Engineer: The target is an outer membrane efflux domain protein from Leptospira, possibly just one domain of it: MEKALVESAVTKEQKTAIGNYLKAIAQQKVTRAEELRELARRSTGGKFLASSVQSQKYLKQAQALEKEAQRYQSVLGSL

The starting design is an 86-residue minibinder: MSEEELSEEERKARSKALTEIFKLLDKLAKAIVNDDPDEVVKAVEEIVDVAKENGIFKEIVRILREIARDPLASKKVRDAIERALE

Folding the sequences together gives this model.
């Protein structure tokens, strides 16, 4: 997806507009990942095994979002 | 050589249309983040209108479907994008 957008951009105005989109999505991915890491910390405080499993799910989701955000930020740097 | 200007005029129109579509993608990103399917439909319809008017519909549909697959998009947002593309 982000590769196709970058390949389509020719003018400075087009690159700025794509950059704004990529920044917005990358920032939201980071924000959501931070929320998931906070949820994971609260789940680790649980008294049951189920809360530990839920904590691991939150951390895995957060890690995936962080990787995607890093990929978008790398594409931004190539603009 | 003067006739090449008509092709150049078409290239400028397509470039301007692509710029408008990329600005509308920011509107779409905000709608996705806000989980607002009505605003998603509005943004997609505007993007599609510009794309069809300027002969770049196939390229833009591919991009919009990739956006619908983003994990940030809820099921209702994804469905709204796909309905607007039908």
């Amino acid at each position: 997806m982000e590769k196709a957008l970058v390949e389509s951009a020719v003018t400075k105005e087009q690159k700025t507009a794509i950059g704004n989109y990529l920044k917005a999505i990358a920032q939201q991915k980071v924000t959501r990942a931070e929320e998931l890491r906070e949820l994971a910390r609260r789940s680790t405080g649980g008294k049951f095994l189920a809360s530990s499993v839920q904590s691991q799910k939150y951390l895995k989701q957060a890690q995936a979002l962080e990787k995607e955000a890093q990929r978008y930020q790398s594409v931004l740097g190539s603009l | 050589m003067s006739e090449e200007e008509l092709s150049e005029e078409e290239r400028k129109a397509r470039s301007k249309a692509l710029t408008e579509i990329f600005k509308l993608l920011d509107k779409l990103a905000k709608a996705i983040v806000n989980d607002d399917p009505d605003e998603v439909v509005k943004a997609v319809e505007e993007i599609v209108d510009v794309a069809k008017e300027n002969g770049i519909f196939k390229e833009i549909v591919r991009i919009l479907r990739e956006i619908a697959r983003d994990p940030l998009a809820s099921k209702k947002v994804r469905d709204a994008i796909e309905r607007a593309l039908e």

How does it sit?

Analyst: Every structure and outcome here is computed rather than measured. The binder's first helix lies along the target, with Ser15 hydrogen-bonded to target Gln14 and Lys23 forming a salt bridge with target Glu13. Binder Phe22, Leu25 and Ala29 cover a hydrophobic strip of target Leu5, Ile18, Tyr21 and Ile25. The third helix meets the target's N-terminus. In the following loop, binder Asp70 pairs with target Lys29, and binder Leu72 nestles among target Ile25, Gln28, Lys29, Arg32 and Leu65.

Engineer: Up, down or flat: how do the binder substitutions Glu53 to Lys, Ala73 to Phe and Lys75 to Ala affect predicted binding?

Analyst: Flat. Phe73 reaches target Ile25, while binder Glu66 loses touch with target Met1. Positions 53 and 75 make no steady contact before or after. The starting design stays.

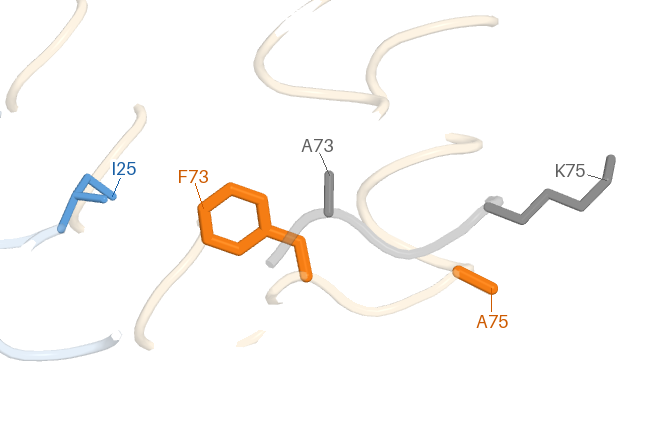
Ala73 to Phe and Lys75 to Ala with target Ile25, showing old side chains in gray, new ones in orange and target residues in blue. These views use one predicted model apiece and draw its polar contacts as dashes; the text goes by what most predictions agree on, which may be fewer bonds.

Engineer: Describe the change in predicted affinity from Lys23 to Leu with Ala29 to Val.

Analyst: It falls, and the binder cannot be placed reliably. Leucine cannot keep the salt bridge to target Glu13, and branched valine may crowd target Tyr21 and Ile25. Either could be responsible.

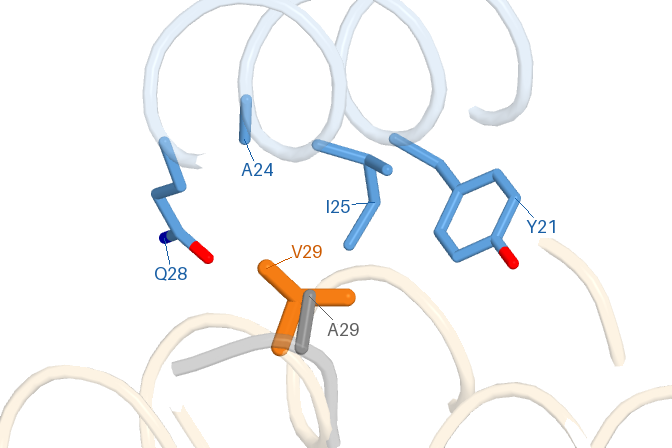
Ala29 to Val with target Tyr21, Ala24, Ile25 and Gln28.

Engineer: Is combining Ser15 to Ala, Phe22 to Leu and Leu25 to Tyr harmful or helpful?

Analyst: Harmful, the prediction suggests, and the pose is uncertain. Alanine lacks the hydroxyl that bonds to target Gln14, leucine puts less bulk by target Leu5 and Ile18, and tyrosine needs more room beside target Tyr21. Their effects can't be separated.

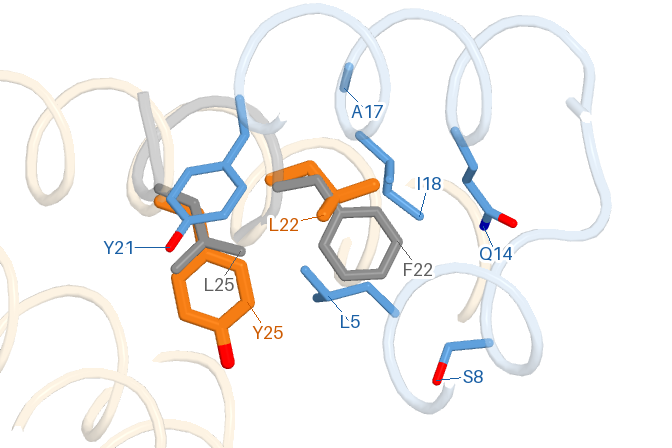
Phe22 to Leu and Leu25 to Tyr, laid onto the earlier pose, with target Leu5, Gln14, Ile18 and Tyr21.

Engineer: Claim: Ala43 to Lys beats the best design so far. Agree or disagree?

Analyst: Disagree; it is predicted to bind worse, with no dependable pose. Ala43, in the second helix, has no steady target contact, so contacts don't explain this. A long charged side chain might disturb the binder's own packing.

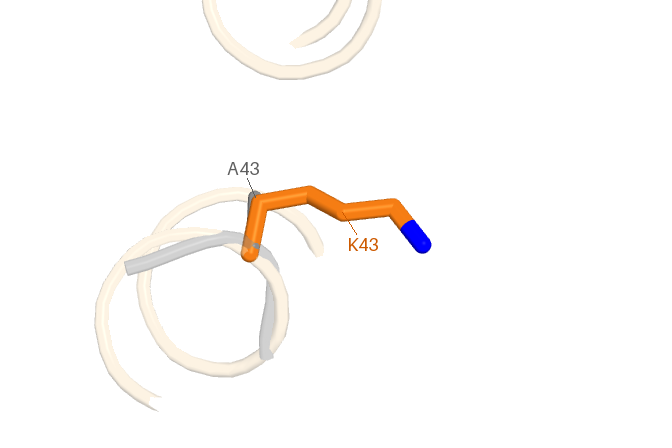
Ala43 to Lys, laid onto the earlier pose, with no target residue close enough to draw.

Engineer: Say we make Phe22 to Leu, Leu72 to Ala and Ala84 to Val. Gain, loss or no real change?

Analyst: A large predicted gain, and all three carry forward. Leu22 still rests against target Gln14 and Ile18, and binder Leu18 now meets Gln14 too. Ala72 gives up leucine's broad reach, but its backbone hydrogen-bonds to target Gln28, perhaps because a smaller side chain lets the loop settle closer. Val84 makes no steady contact. No single substitution can take the credit.

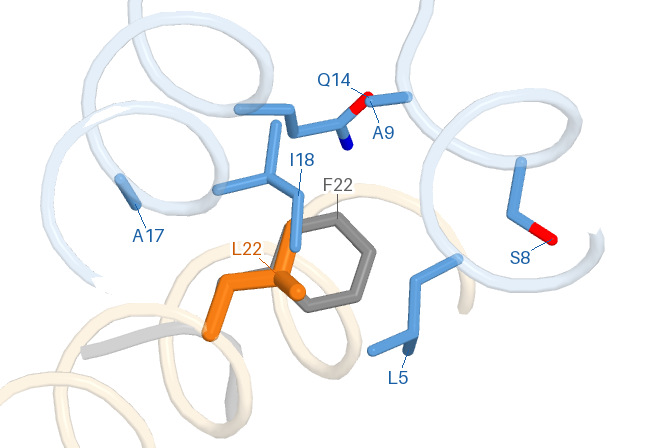
Phe22 to Leu with target Leu5, Gln14, Ala17 and Ile18.

Engineer: Up, down or flat for Glu66 to His?

Analyst: Sharply down in the prediction. Both side chains lie against target Met1, so the contacts offer no explanation, though this third-helix position is evidently sensitive.

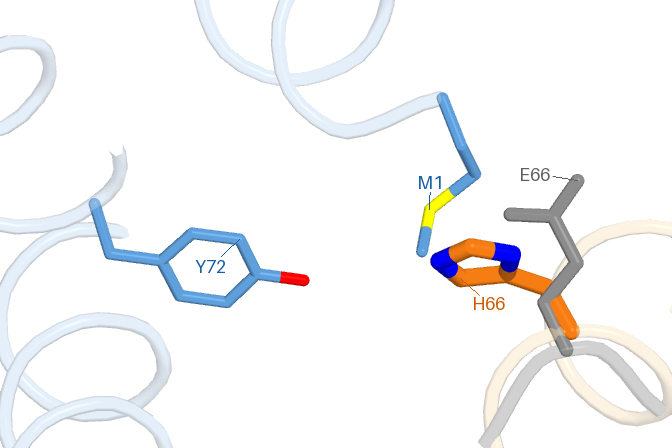
Glu66 to His with target Met1 and Tyr72.

Engineer: What happens to predicted affinity with Thr19 to Val and Ala29 to Gly?

Analyst: It falls steeply, and no trustworthy pose emerges. In the best design so far, Thr19 touches target Glu13 and hydrogen-bonds to target Gln14. Valine has a similar shape but no hydroxyl, which may matter. Glycine also removes the methyl facing target Tyr21 and Ile25.

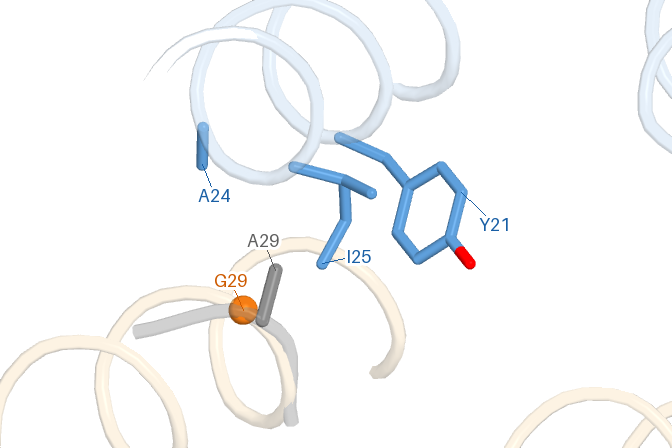
Ala29 to Gly, laid onto the earlier pose, with target Tyr21, Ala24 and Ile25.

Engineer: Is Ala29 to Gly with Glu66 to Arg harmful or helpful?

Analyst: Helpful, as modelled, and both are kept. Gly29 only grazes target Tyr21, Ala24 and Ile25, and Arg66 just brushes target Met1. However, binder Asp26 gains a hydrogen bond to target Asn20, and binder Ile32 meets target Ile25, so glycine may let the helices draw together. This also casts suspicion on Val19 in the previous design.

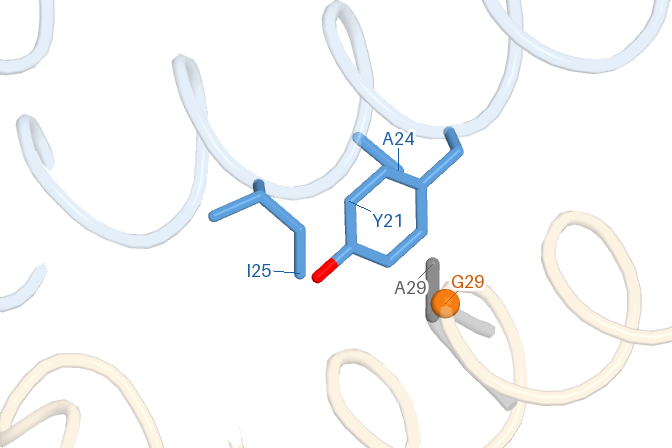
Ala29 to Gly with target Tyr21, Ala24 and Ile25.

Engineer: Claim: Leu18 to Val, Asp26 to Thr and Val33 to Asn make a better binder. Agree?

Analyst: Disagree; predicted binding is far worse, and the placement is unreliable. The old residues meet target Ser8 and Gln14, Asn20, and Ala24, respectively. Valine has less reach than leucine, valine and threonine are both mediocre helix formers, and asparagine makes a nonpolar contact polar. Any of these could contribute.

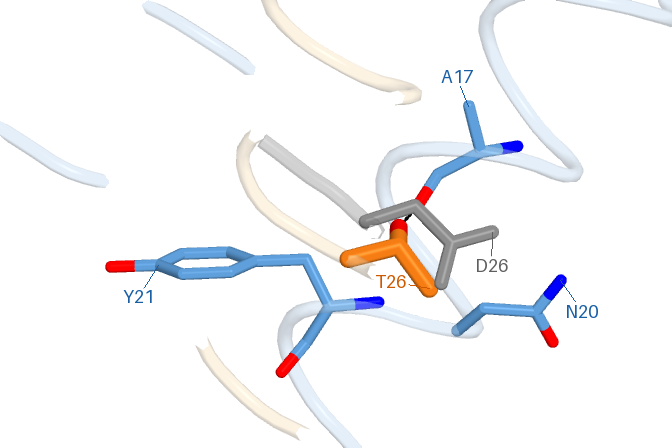
Asp26 to Thr with target Ala17, Asn20 and Tyr21.

Engineer: Suppose we introduce Leu18 to Tyr, Leu25 to Lys and Arg66 to Lys. Gain, loss or no real change?

Analyst: A large predicted loss, without a convincing pose. Tyrosine may be too big beside target Ser8 and Gln14, and Lys25 brings a charge to the hydrophobic contact with target Tyr21. Position 66, near target Met1, keeps its charge but can't be ruled out.

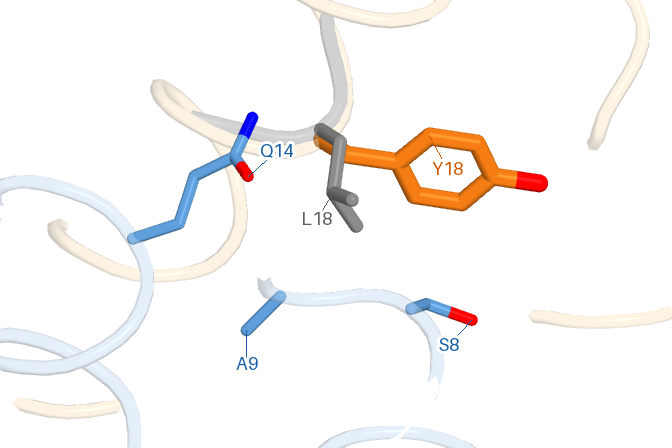
Leu18 to Tyr, laid onto the earlier pose, with target Ser8, Ala9 and Gln14.

Engineer: Does Glu20 to Ala send predicted binding up, down or leave it flat?

Analyst: Flat, so it isn't kept. Neither residue steadily contacts the target. Binder Ala72 loses its backbone hydrogen bond to target Gln28, which suggests that this bond alone isn't decisive.

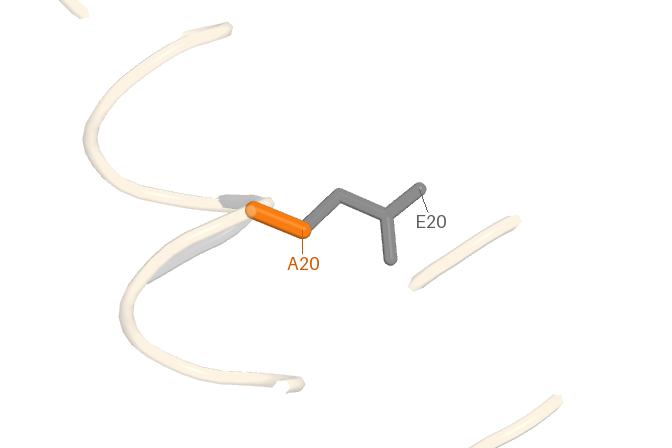
Glu20 to Ala, with no target residue close enough to draw.

Engineer: How does predicted affinity change with Leu25 to Met?

Analyst: It rises, and Met25 carries forward. It keeps the contact with target Tyr21 and also reaches target Leu5. This substitution comes alone, so it earns the credit, probably because its longer, flexible side chain spans the hydrophobic strip.

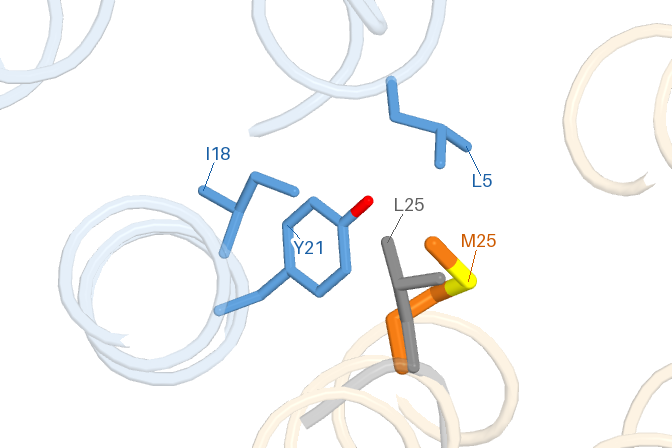
Leu25 to Met with target Leu5, Ile18 and Tyr21.

Engineer: Is Gly29 to Phe with Ala72 to Leu harmful or helpful?

Analyst: Very harmful, by the prediction, and the pose becomes doubtful. A phenyl ring probably cannot fit where glycine skims target Tyr21 and Ala24. Leucine also restores bulk beside target Gln28 and Lys29, so the blame may be shared.

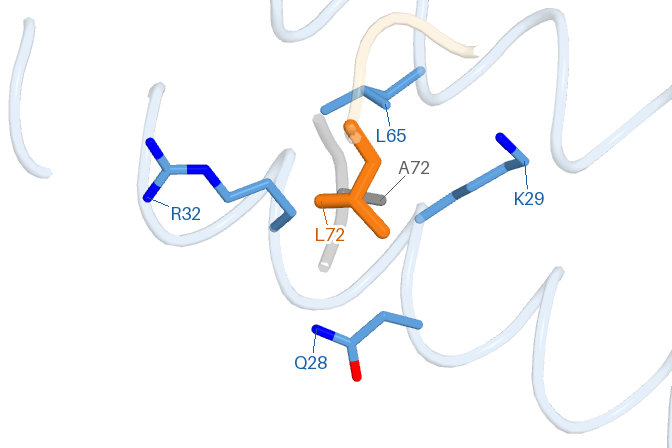
Ala72 to Leu with target Gln28, Lys29, Arg32 and Leu65.

Engineer: Claim: Asp26 to Ala, Ala73 to Phe and Leu85 to Ile improve on the best design so far. Agree or disagree?

Analyst: Agree, it is predicted to bind better, and all three stay. Phe73 lies against target Ile25 and Gln28, where alanine hardly reached Gln28, and binder Ala72 adds target Arg32. Ala26 gives up the hydrogen bond to target Asn20, while binder Ile32 and Ile63 lose target Ile25 and Glu2, respectively. Ile85 has no steady contact. The ring may help, but Phe73 brought no gain in its earlier combination, so context or the other substitutions could matter.

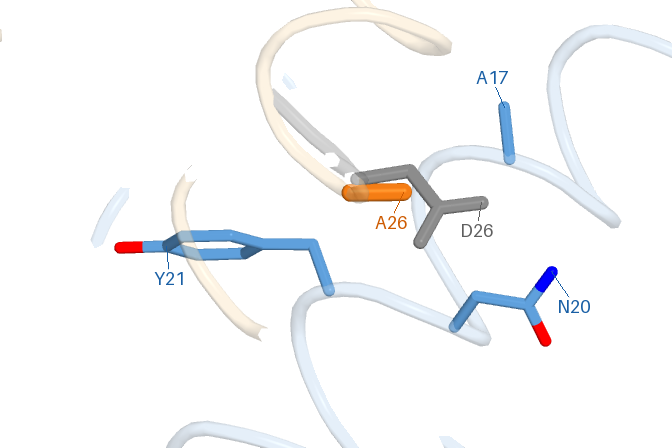
Asp26 to Ala with target Ala17, Asn20 and Tyr21.

Engineer: Say we put in Ala26 to Leu, Ile63 to Thr and Arg66 to Asp. Gain, loss or no real change?

Analyst: A large predicted loss. Leu26 reaches target Asn20, Thr63 adds target Glu2 but offers target Leu5 a more polar partner, and Asp66 leaves target Met1. Farther off, binder Ile32 and Ala72 lose their packing against target Gln28, and Ala72 also loses target Arg32, suggesting that the binder shifts.

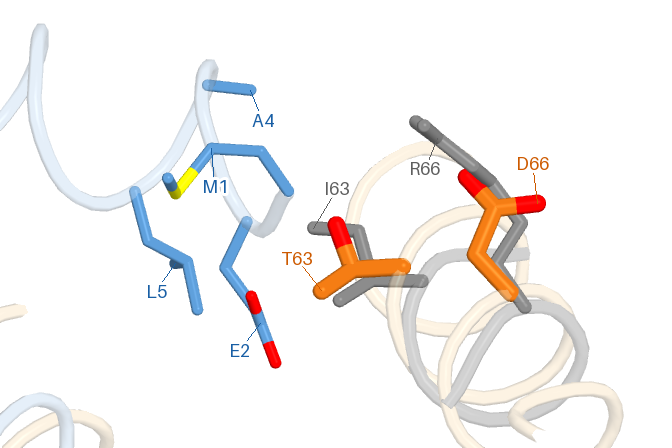
Ile63 to Thr and Arg66 to Asp with target Met1, Glu2, Ala4 and Leu5.

Engineer: Up, down or flat for Gly29 to Ile?

Analyst: Far down, as computed. Isoleucine presses against target Tyr21, Ala24 and Ile25, and binder Leu22 and Ile63 gain contacts. But binder Ile32, Val33 and Ile67 lose target Gln28, Ala24 and Glu2, respectively. Bulk here seems to wedge the helices apart.

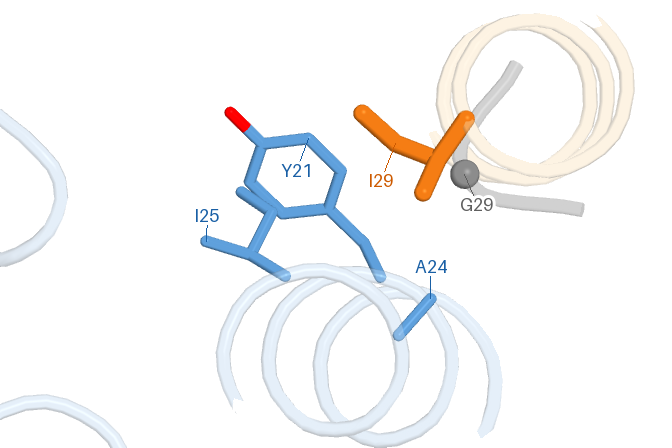
Gly29 to Ile with target Tyr21, Ala24 and Ile25.

Engineer: Which design is best overall?

Analyst: The one carrying Leu22, Met25, Ala26, Gly29, Arg66, Ala72, Phe73, Val84 and Ile85. It has a confidently modelled interface and is predicted to bind far better than the start: MSEEELSEEERKARSKALTEILKLMAKLGKAIVNDDPDEVVKAVEEIVDVAKENGIFKEIVRILRRIARDPAFSKKVRDAIERVIE

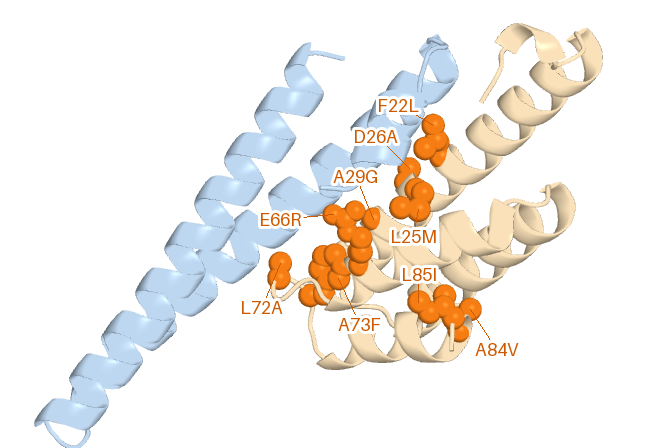
The final complex, with the target pale blue, the binder pale orange and side chains that differ from the start as orange spheres.

Engineer: What does this target want from a binder?

Analyst: The predictions favor a first helix with aliphatic or flexible nonpolar side chains, Leu18, Leu22 and Met25, covering target Leu5, Gln14, Ile18 and Tyr21. Beside them, binder Ser15 and Thr19 hydrogen-bond to target Gln14, and binder Lys23 pairs with target Glu13. Farther along, they favor a tiny residue at binder position 29, with nonpolar Ile32 and Val33 against target Gln28 and Ala24.

Binder Ile63 and Ile67 cover the target's N-terminal end. In the loop, the favored design pairs Asp70 with target Lys29, keeps position 72 small and sets aromatic Phe73 on target Ile25 and Gln28.

Single substitutions argue against Ile29, His66 and Lys43 in the binder. Less certainly, since the evidence comes from combinations, the predictions disfavor removing the polar groups at 15, 19 and 23, putting charge at 25, or adding bulk at 26 and 72.